Designing a minibinder against ribosomal protein uL6

The target is uL6, a protein of the large ribosomal subunit of Pseudomonas aeruginosa. The site combines a short strand, neighboring loops and one face of a helix, and presents aromatic rings among charged side chains.

Target sequence: MSRVAKNPVKLPAGVEIKLAGQQLSIKGAKGALELKVHPSVEVIQDSGELRFAARNGDQQTRAMAGTTRALVNNMVVGVSQGFERKLQLVGVGYKAQAKGQVLSLSLGFSHPVDYELPAGIVAETPSQTDILIKGIDKQLVGQVAAEIRDFRPPEPYKGKGVRYADEVVRRKEAKKK

Starting binder, 69 residues: SFLSRRERRELEREMREFREAPYPDPELSARILRRLRGYLEGAESSSDVREVQRYFQLFPRLRRAQARQ

In silico complex, binder last:
Amino acid sequence: MSRVAKNPVKLPAGVEIKLAGQQLSIKGAKGALELKVHPSVEVIQDSGELRFAARNGDQQTRAMAGTTRALVNNMVVGVSQGFERKLQLVGVGYKAQAKGQVLSLSLGFSHPVDYELPAGIVAETPSQTDILIKGIDKQLVGQVAAEIRDFRPPEPYKGKGVRYADEVVRRKEAKKK
Amino acid sequence: SFLSRRERRELEREMREFREAPYPDPELSARILRRLRGYLEGAESSSDVREVQRYFQLFPRLRRAQARQ
């Protein structure tokens, strides 16, 4: 029992699993993802669930089984529901416009900043100050959001910059004059 | 080119230091990103901007590759 990660991954309707040796393919309404499962981790498919078992009693292998379970759960969610991260631009004149695979940002530089979106990522700009990063790969969505924020993170005085929508920005009170 | 040979060497040295550190160093990461933003402030042509933007995109990949190792 300690060899099996505690929680199974439930497969929602419309998610298909193909396991060829250690190559796991996961397909859903929003796309498909693949994972090569570490050889020491066994994938067990049972009645609309996936479980992950360590092939030996080694603590590192048990941890790999748990990590594999978490990765596969994110893949299942990604191909069925998708992932998204919302960014907000704070500052006068700061704006964003999604143009196909390019996100164009005005962030107070003397020029726009054009960010090329990687394959599998869609950016939407519901307003000039809101950016919605979407994709089926949770890690890639987070990575893209972080890269965009890094062009101009929130500064401590007025909070100007690119922030996560749920971010608490600590601000310093500036002295007047 | 926009970045001088010295500026490239310094930037690449810092990125290598970050990659080779036993743990992610948030102070070094912040310093590298501040340097890149400073270069972006000074860029005026589209080729200058593209040169700096490539480093922005490469640097997060280096951080993530280190974290997975």

All structures and outcomes here come from computation, and none from experiment. The binder meets the site with its second and third helices and the loop between them. Each design mutates the running best, which is replaced only when the prediction improves. Mutated residues always belong to the binder, and their partners are marked as the target's.

We begin with valine 49 to threonine, in the third helix, where valine rests against target His111. With this mutation, the modeled complex seems more tightly bound, and the design becomes the running best. Thr49 keeps the same partner, while binder Leu40 trades target His111 for Val113, which binder Gln53 now also touches. The benefit may come from this resettling of the neighbors.

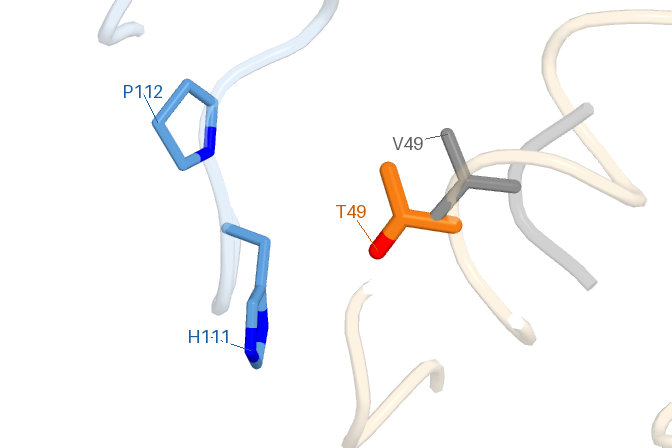
Valine 49 to threonine beside target His111 and Pro112, with the old side chain gray, the new one orange and target residues blue. Here and below, any dashes link polar atoms that lie close in one sampled model; only those that persist from model to model count as bonds in the text.

Next is leucine 40 to phenylalanine, in the second helix, where leucine sits against target Phe109 and Val113. In the model, this appears to impair binding severely. No reliable placement of the binder emerges, perhaps because a rigid ring cannot fit the space that leucine fills.

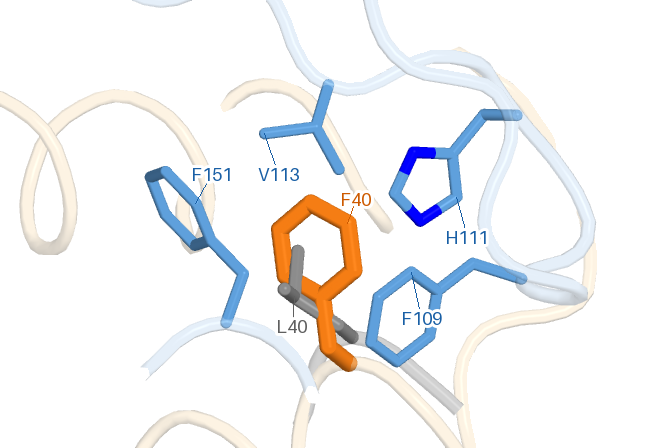
Leucine 40 to phenylalanine, with target Phe109, His111, Val113 and Phe151.

Now combine arginine 37 to tryptophan, glutamine 53 to histidine and arginine 64 to histidine. Arg37, in the second helix, hydrogen-bonds to the backbone of target Asp150 and lies against Phe151 and Pro153. In the third helix, Gln53 bonds to the backbone of target Asp114, and Arg64 forms a salt bridge with target Glu147. Owing to these mutations, the predicted complex weakens greatly. Its geometry is uncertain, and any of these polar links could account for the loss.

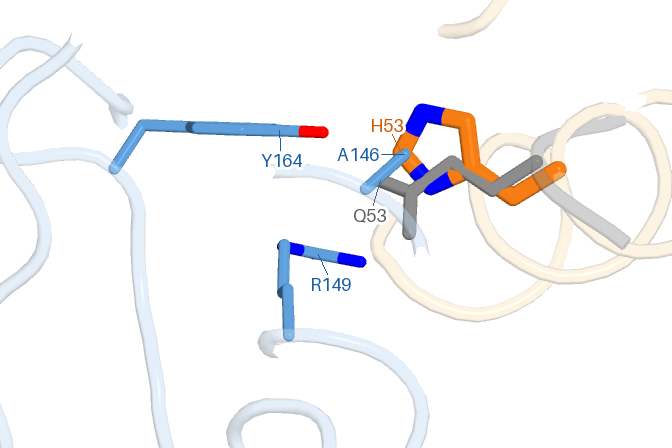
Glutamine 53 to histidine, with the old binder overlaid on the new pose near target Ala146, Arg149 and Tyr164.

Threonine 49 to aspartate changes a residue touching target His111. Note that predicted affinity falls. The new contacts cannot be assigned reliably, but valine and threonine are both neutral and branched near the backbone, so aspartate's charge or shape may suit this spot poorly.

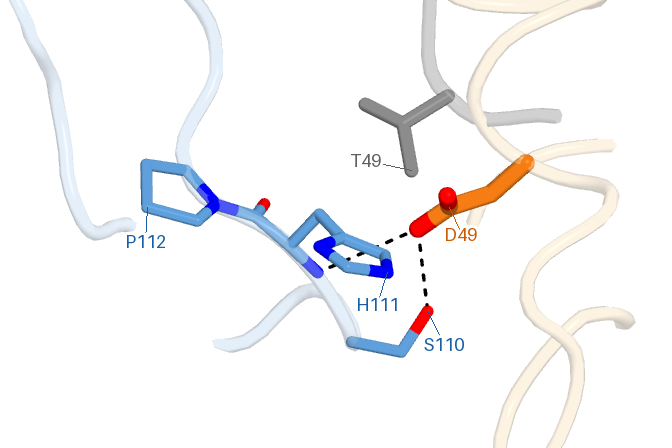
Threonine 49 to aspartate, with target Ser110, His111 and Pro112.

Consider leucine 40 to tyrosine with glutamine 57 to lysine. Leu40 contacts target Phe109 and Val113, while Gln57, in the third helix, only grazes target Asp114 and Glu116. With this pair, the modeled complex seems more loosely bound, and its arrangement is unclear. An aromatic ring at position 40 is again a suspect, though the lysine's effect cannot be separated.

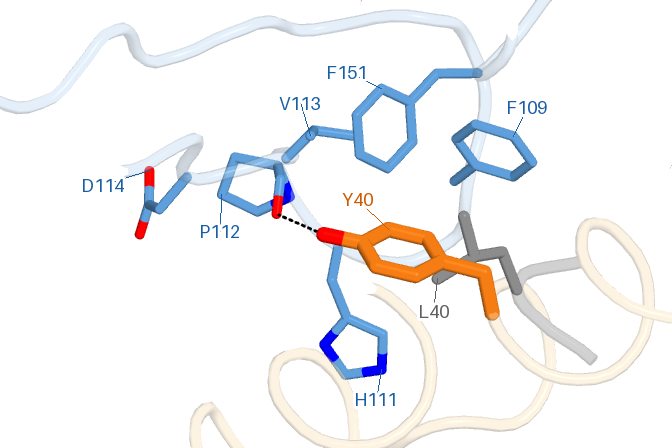
Leucine 40 to tyrosine, with target Phe109, His111, Val113 and Phe151.

Arginine 37 to phenylalanine comes with glutamine 57 to histidine, changing the backbone bond to target Asp150 and the light touch on target Asp114 and Glu116. As modeled, the pair appears to impair binding heavily. There is no trustworthy structure to read, but a phenylalanine side chain cannot donate arginine's hydrogen bond, which may contribute.

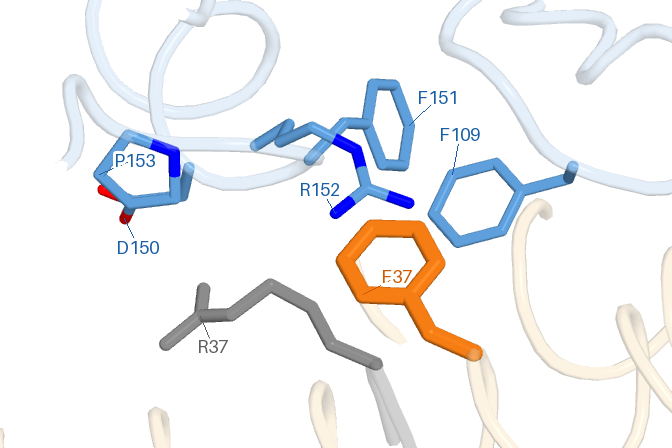
Arginine 37 to phenylalanine, with target Asp150, Phe151 and Pro153.

Arginine 37 to tyrosine changes the same partner of target Asp150, now alongside serine 46 to threonine, where the third helix brushes target His111. Owing to these mutations, the computed complex weakens sharply and has no dependable geometry. Tyrosine can donate a hydrogen bond, but presumably misses arginine's flexible reach and charge.

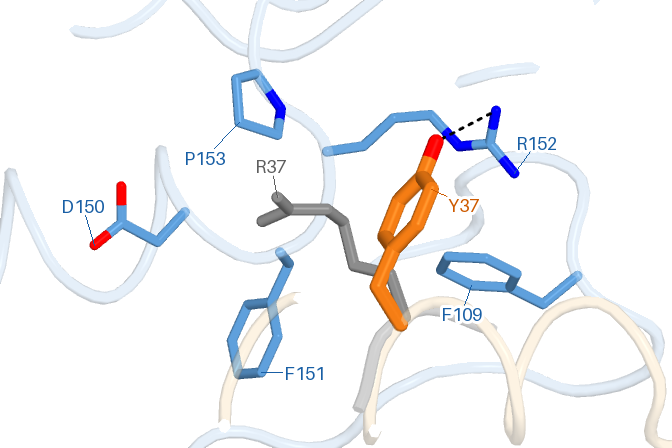
Arginine 37 to tyrosine, with target Asp150, Phe151 and Pro153.

Take alanine 43 to threonine, serine 45 to glutamate and arginine 64 to tyrosine. In the loop, the Ala43 backbone bonds to target Ser110 and Ser45 skims target His111, while Arg64 meets target Gln143 and Glu147. Note that predicted affinity drops steeply. The binder cannot be placed with confidence. Loss of the salt bridge is a plausible cause, as is a disturbed loop.

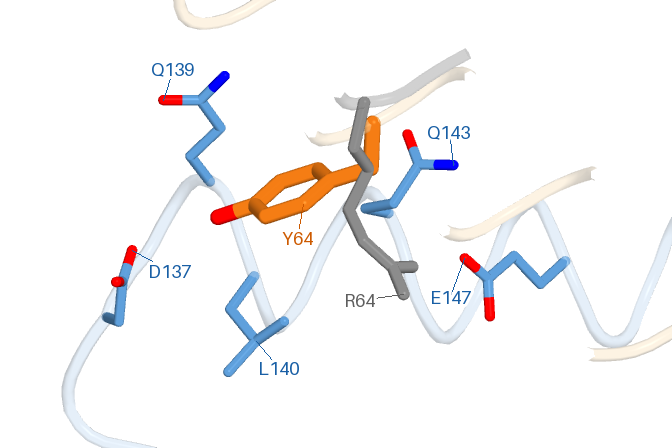
Arginine 64 to tyrosine, with target Gln139, Gln143 and Glu147.

Threonine 49 to valine, phenylalanine 56 to methionine and leucine 62 to isoleucine all lie in the third helix. Thr49 touches target His111, Phe56 touches target Phe151, and Leu62 has no steady partner. With these mutations, the modeled complex seems more loosely bound. Val49 and Met56 keep those partners, and binder Leu40 and Ala43 gain backbone bonds to target His111, but binder Gln53 moves its bond from target Asp114 to Pro112. Undoing the earlier threonine gain probably explains part of the decline.

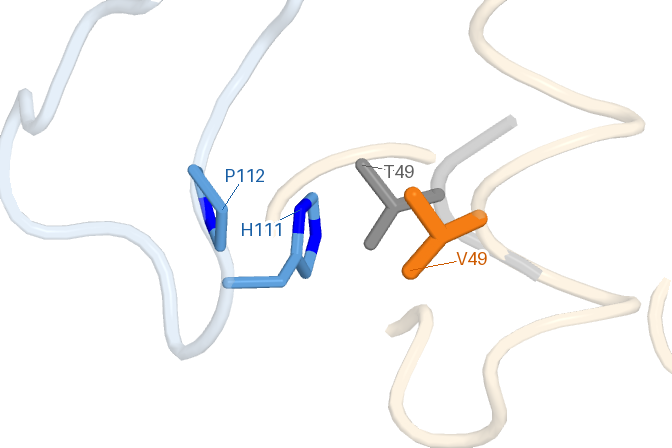
Threonine 49 to valine, with target His111 and Pro112.

Glutamate 10 to arginine is paired with glutamine 57 to methionine. Glu10, in the first helix, makes no lasting target contact, and Gln57 scarcely reaches target Asp114 and Glu116. In the model, the pair appears to enhance binding, and both mutations join the running best. Met57 settles against target Tyr115, while Arg10 stays off the interface. Methionine packs well on aromatic rings, but the charge reversal could also help, so neither earns sole credit.

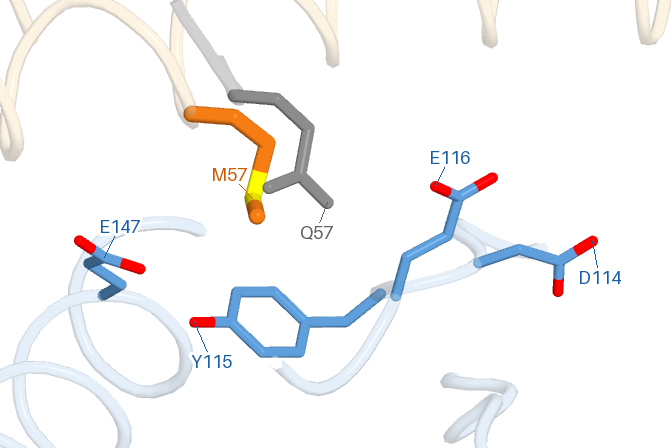
Glutamine 57 to methionine, with target Asp114, Tyr115, Glu116 and Glu147.

Serine 46 to arginine and methionine 57 to phenylalanine replace residues now resting on target His111 and Tyr115, respectively. After these mutations, the predicted complex holds about as before, and the running best stays. Arg46 bonds through its backbone to target His111, whereas Phe57 merely grazes target Glu116. A gain may offset a loss, or the contact with target Tyr115 may matter little.

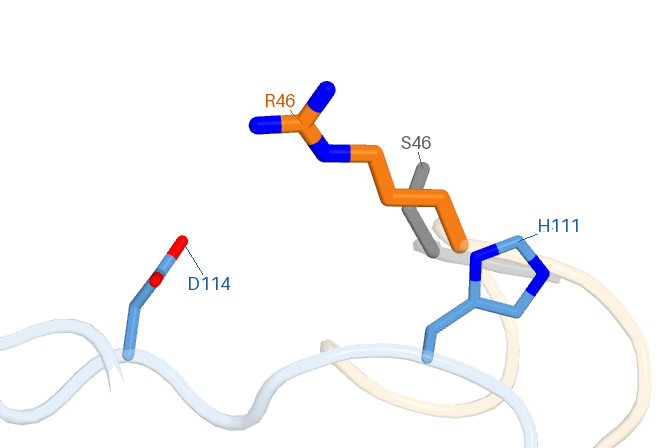
Serine 46 to arginine, with target His111 and Asp114.

Serine 46 to threonine now appears alone, at the contact with target His111. Note that predicted affinity is essentially unchanged, so serine stays. Thr46 touches the histidine only faintly, suggesting a tolerant position. This also points to Tyr37 as the likelier problem in the earlier design containing both.

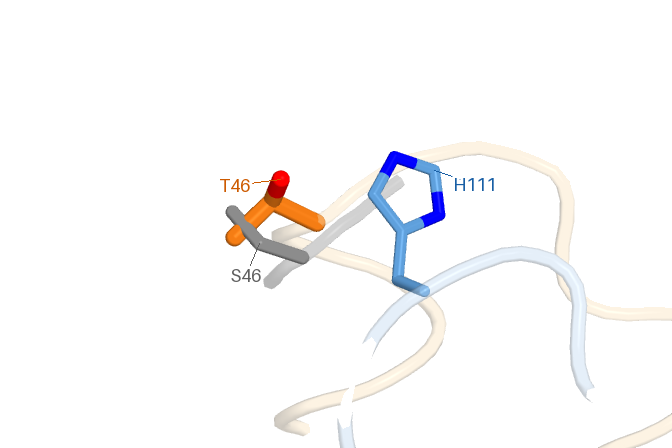
Serine 46 to threonine, beside target His111.

Next come arginine 37 to lysine, glutamate 41 to isoleucine and glutamate 44 to threonine. Arg37 bonds to target Asp150, Glu41 in the same helix touches target Phe109 and pairs with Arg152, and Glu44 in the loop skims target His111. With these mutations, the modeled complex seems far more loosely bound, and no clear binding mode emerges. Keeping a positive charge at position 37 is apparently insufficient here, although the other mutations may share the blame.

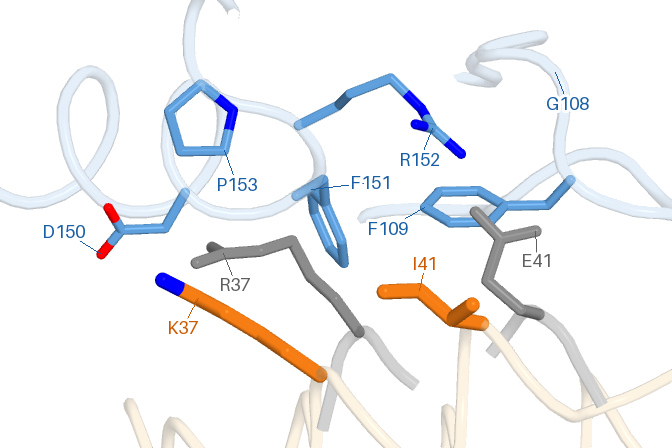
Arginine 37 to lysine and glutamate 41 to isoleucine, with target Phe109, Asp150 and Arg152.

Phenylalanine 56 to valine replaces the ring lying against target Phe151. As modeled, it appears to impair binding. Val56 still reaches that partner, and binder Arg64 gains a bond to the backbone of target Gly142. The smaller side chain probably buries less surface, and valine is also less comfortable in a helix.

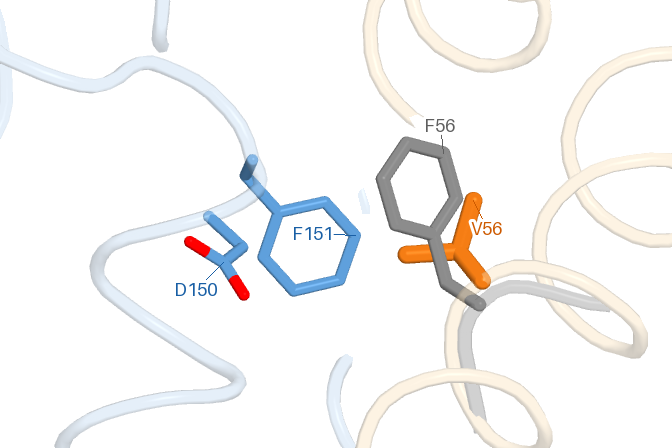
Phenylalanine 56 to valine, with target Asp150 and Phe151.

Arginine 37 to glutamate, leucine 40 to methionine and phenylalanine 56 to isoleucine alter residues that together cover target Phe109, Val113, Asp150, Phe151 and Pro153. Owing to these mutations, the predicted complex weakens drastically, and the binder's location is unreliable. Glutamate could repel target Asp150, while the other changes may disrupt hydrophobic packing.

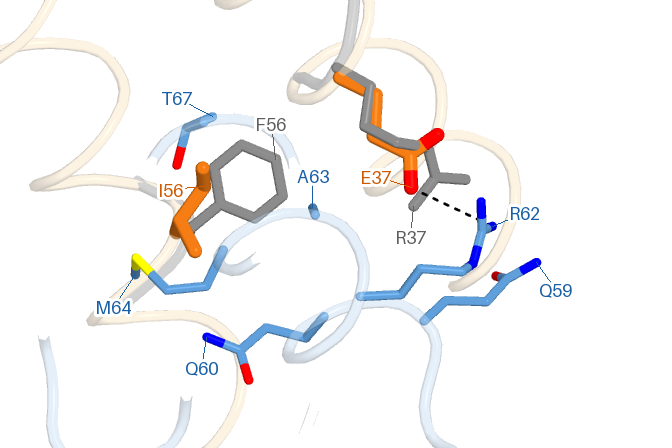
Arginine 37 to glutamate and phenylalanine 56 to isoleucine, with the old binder overlaid on the new pose near target Gln59, Arg62 and Met64.

Now take alanine 30 to glutamate, serine 46 to alanine and proline 60 to leucine. Ala30, in the second helix, has no steady partner, Ser46 touches target His111, and Pro60, within the third helix, touches target Glu147. Note that predicted affinity improves greatly, and all three mutations enter the running best.

Leu60 reaches target Phe151 as well as Glu147, Ala46 adds a backbone bond to target His111, and Glu30 remains out of contact. Binder Arg37 and Arg61 gain salt bridges to target Asp150 and Glu116, respectively, and binder Phe56 now touches target Asp150. Proline lacks the backbone hydrogen that a regular helix uses, so leucine may both steady the helix and extend the hydrophobic patch. No design isolates that effect, however.

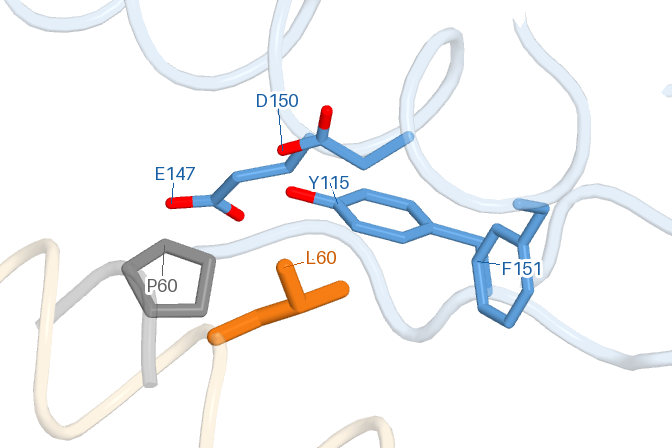
Proline 60 to leucine, with target Tyr115, Glu147, Asp150 and Phe151.

Serine 1 to glycine, methionine 15 to phenylalanine and glutamate 51 to glutamine fall at the chain's start, in the first helix and in the third. None has a lasting target contact. With these mutations, the modeled complex seems about as tightly bound, and they are not kept. The new residues also stay off the interface, which likely explains the result.

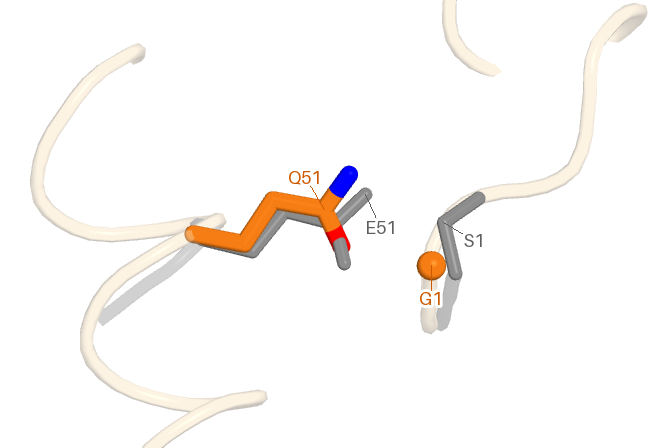
Serine 1 to glycine and glutamate 51 to glutamine, with no target residue near enough to draw.

Consider glutamate 41 to methionine, serine 45 to glutamine and arginine 68 to lysine. Glu41 pairs with target Arg152, Ser45 brushes target His111, and Arg68, near the end of the third helix, pairs with target Asp137 and touches Gln143. In the model, the set appears to leave binding about the same, and the running best stands. Met41 retains contact with target Phe109, Gln45 still brushes the histidine, and Lys68 hardly reaches target Asp137. The lost salt bridges may be worth little, as is common where water competes for the charges.

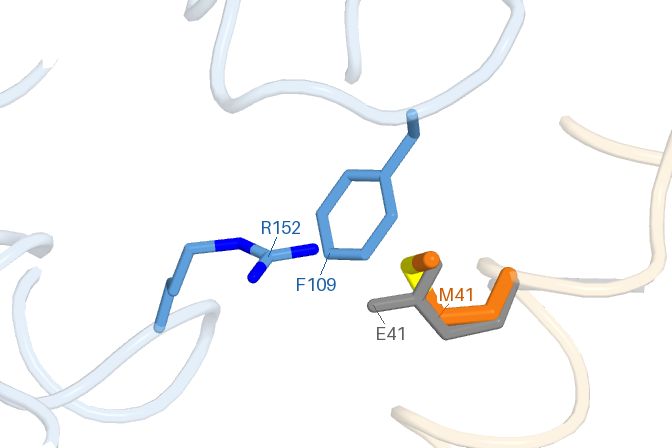
Glutamate 41 to methionine, with target Phe109 and Arg152.

Arginine 37 to asparagine and phenylalanine 56 to tryptophan change residues that both engage target Asp150 and Phe151. Owing to this pair, the predicted complex weakens. Asn37 only grazes target Phe109 and Phe151, while Trp56 stays on the latter. Binder Leu33 loses target Asp150, binder Gln53 loses its packing on target Val113, and binder Leu60 shifts from target Phe151 to Tyr115. Asparagine is probably too short, and tryptophan may crowd its neighbors.

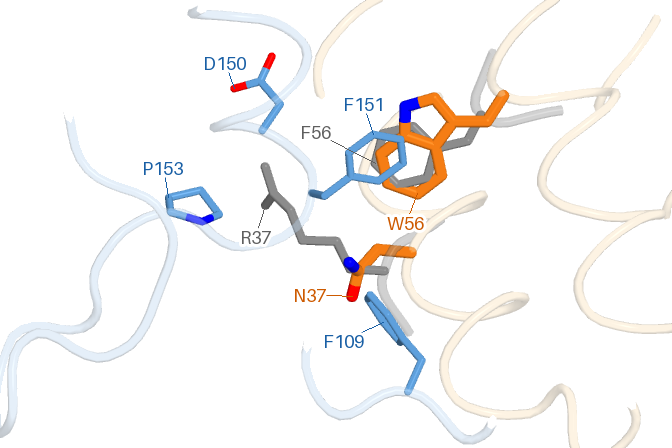
Arginine 37 to asparagine and phenylalanine 56 to tryptophan, with target Phe109, Asp150, Phe151 and Pro153.

The best design overall carries Arg10, Glu30, Ala46, Thr49, Met57 and Leu60. It is predicted to bind far better than the starting design, and its interface is modeled with confidence.

Its sequence: SFLSRRERRRLEREMREFREAPYPDPELSERILRRLRGYLEGAESASDTREVQRYFMLFLRLRRAQARQ

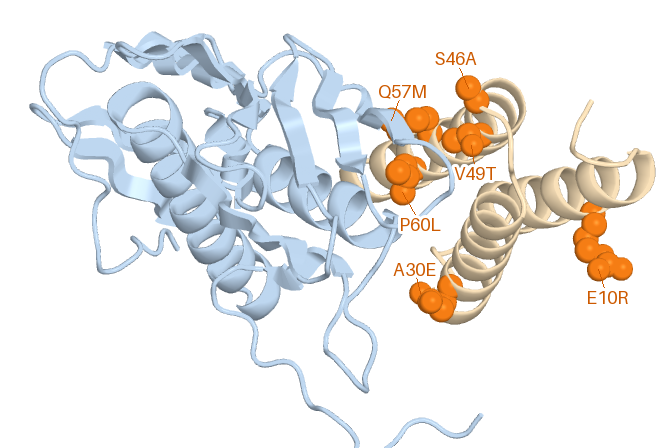
The whole final complex, with the target pale blue, the binder pale orange and side chains that differ from the start as orange spheres.

The predictions favor a close hydrophobic fit, with binder Leu40 on target Phe109 and Val113, and binder Phe56 and Leu60 on target Phe151. They prefer a small neutral side chain at binder position 49, threonine above valine, against target His111. Methionine at position 57 suits target Tyr115, though it may be replaceable.

Around this patch, the favored design has binder Arg37 gripping both the backbone and side chain of target Asp150, and binder Gln53 bonding to the backbone of target Asp114. Binder Arg50, Arg61, Arg63 and Arg64 answer the target's acidic Asp114, Glu116, Asp150 and Glu147. Every design replacing Arg37 fares worse, although each also carries other mutations. Binder positions 41, 45, 46 and 68 appear more forgiving. The predictions argue against giving up Arg37, and against an aromatic ring at position 40, aspartate at 49, a small side chain at 56 and, probably, proline at 60.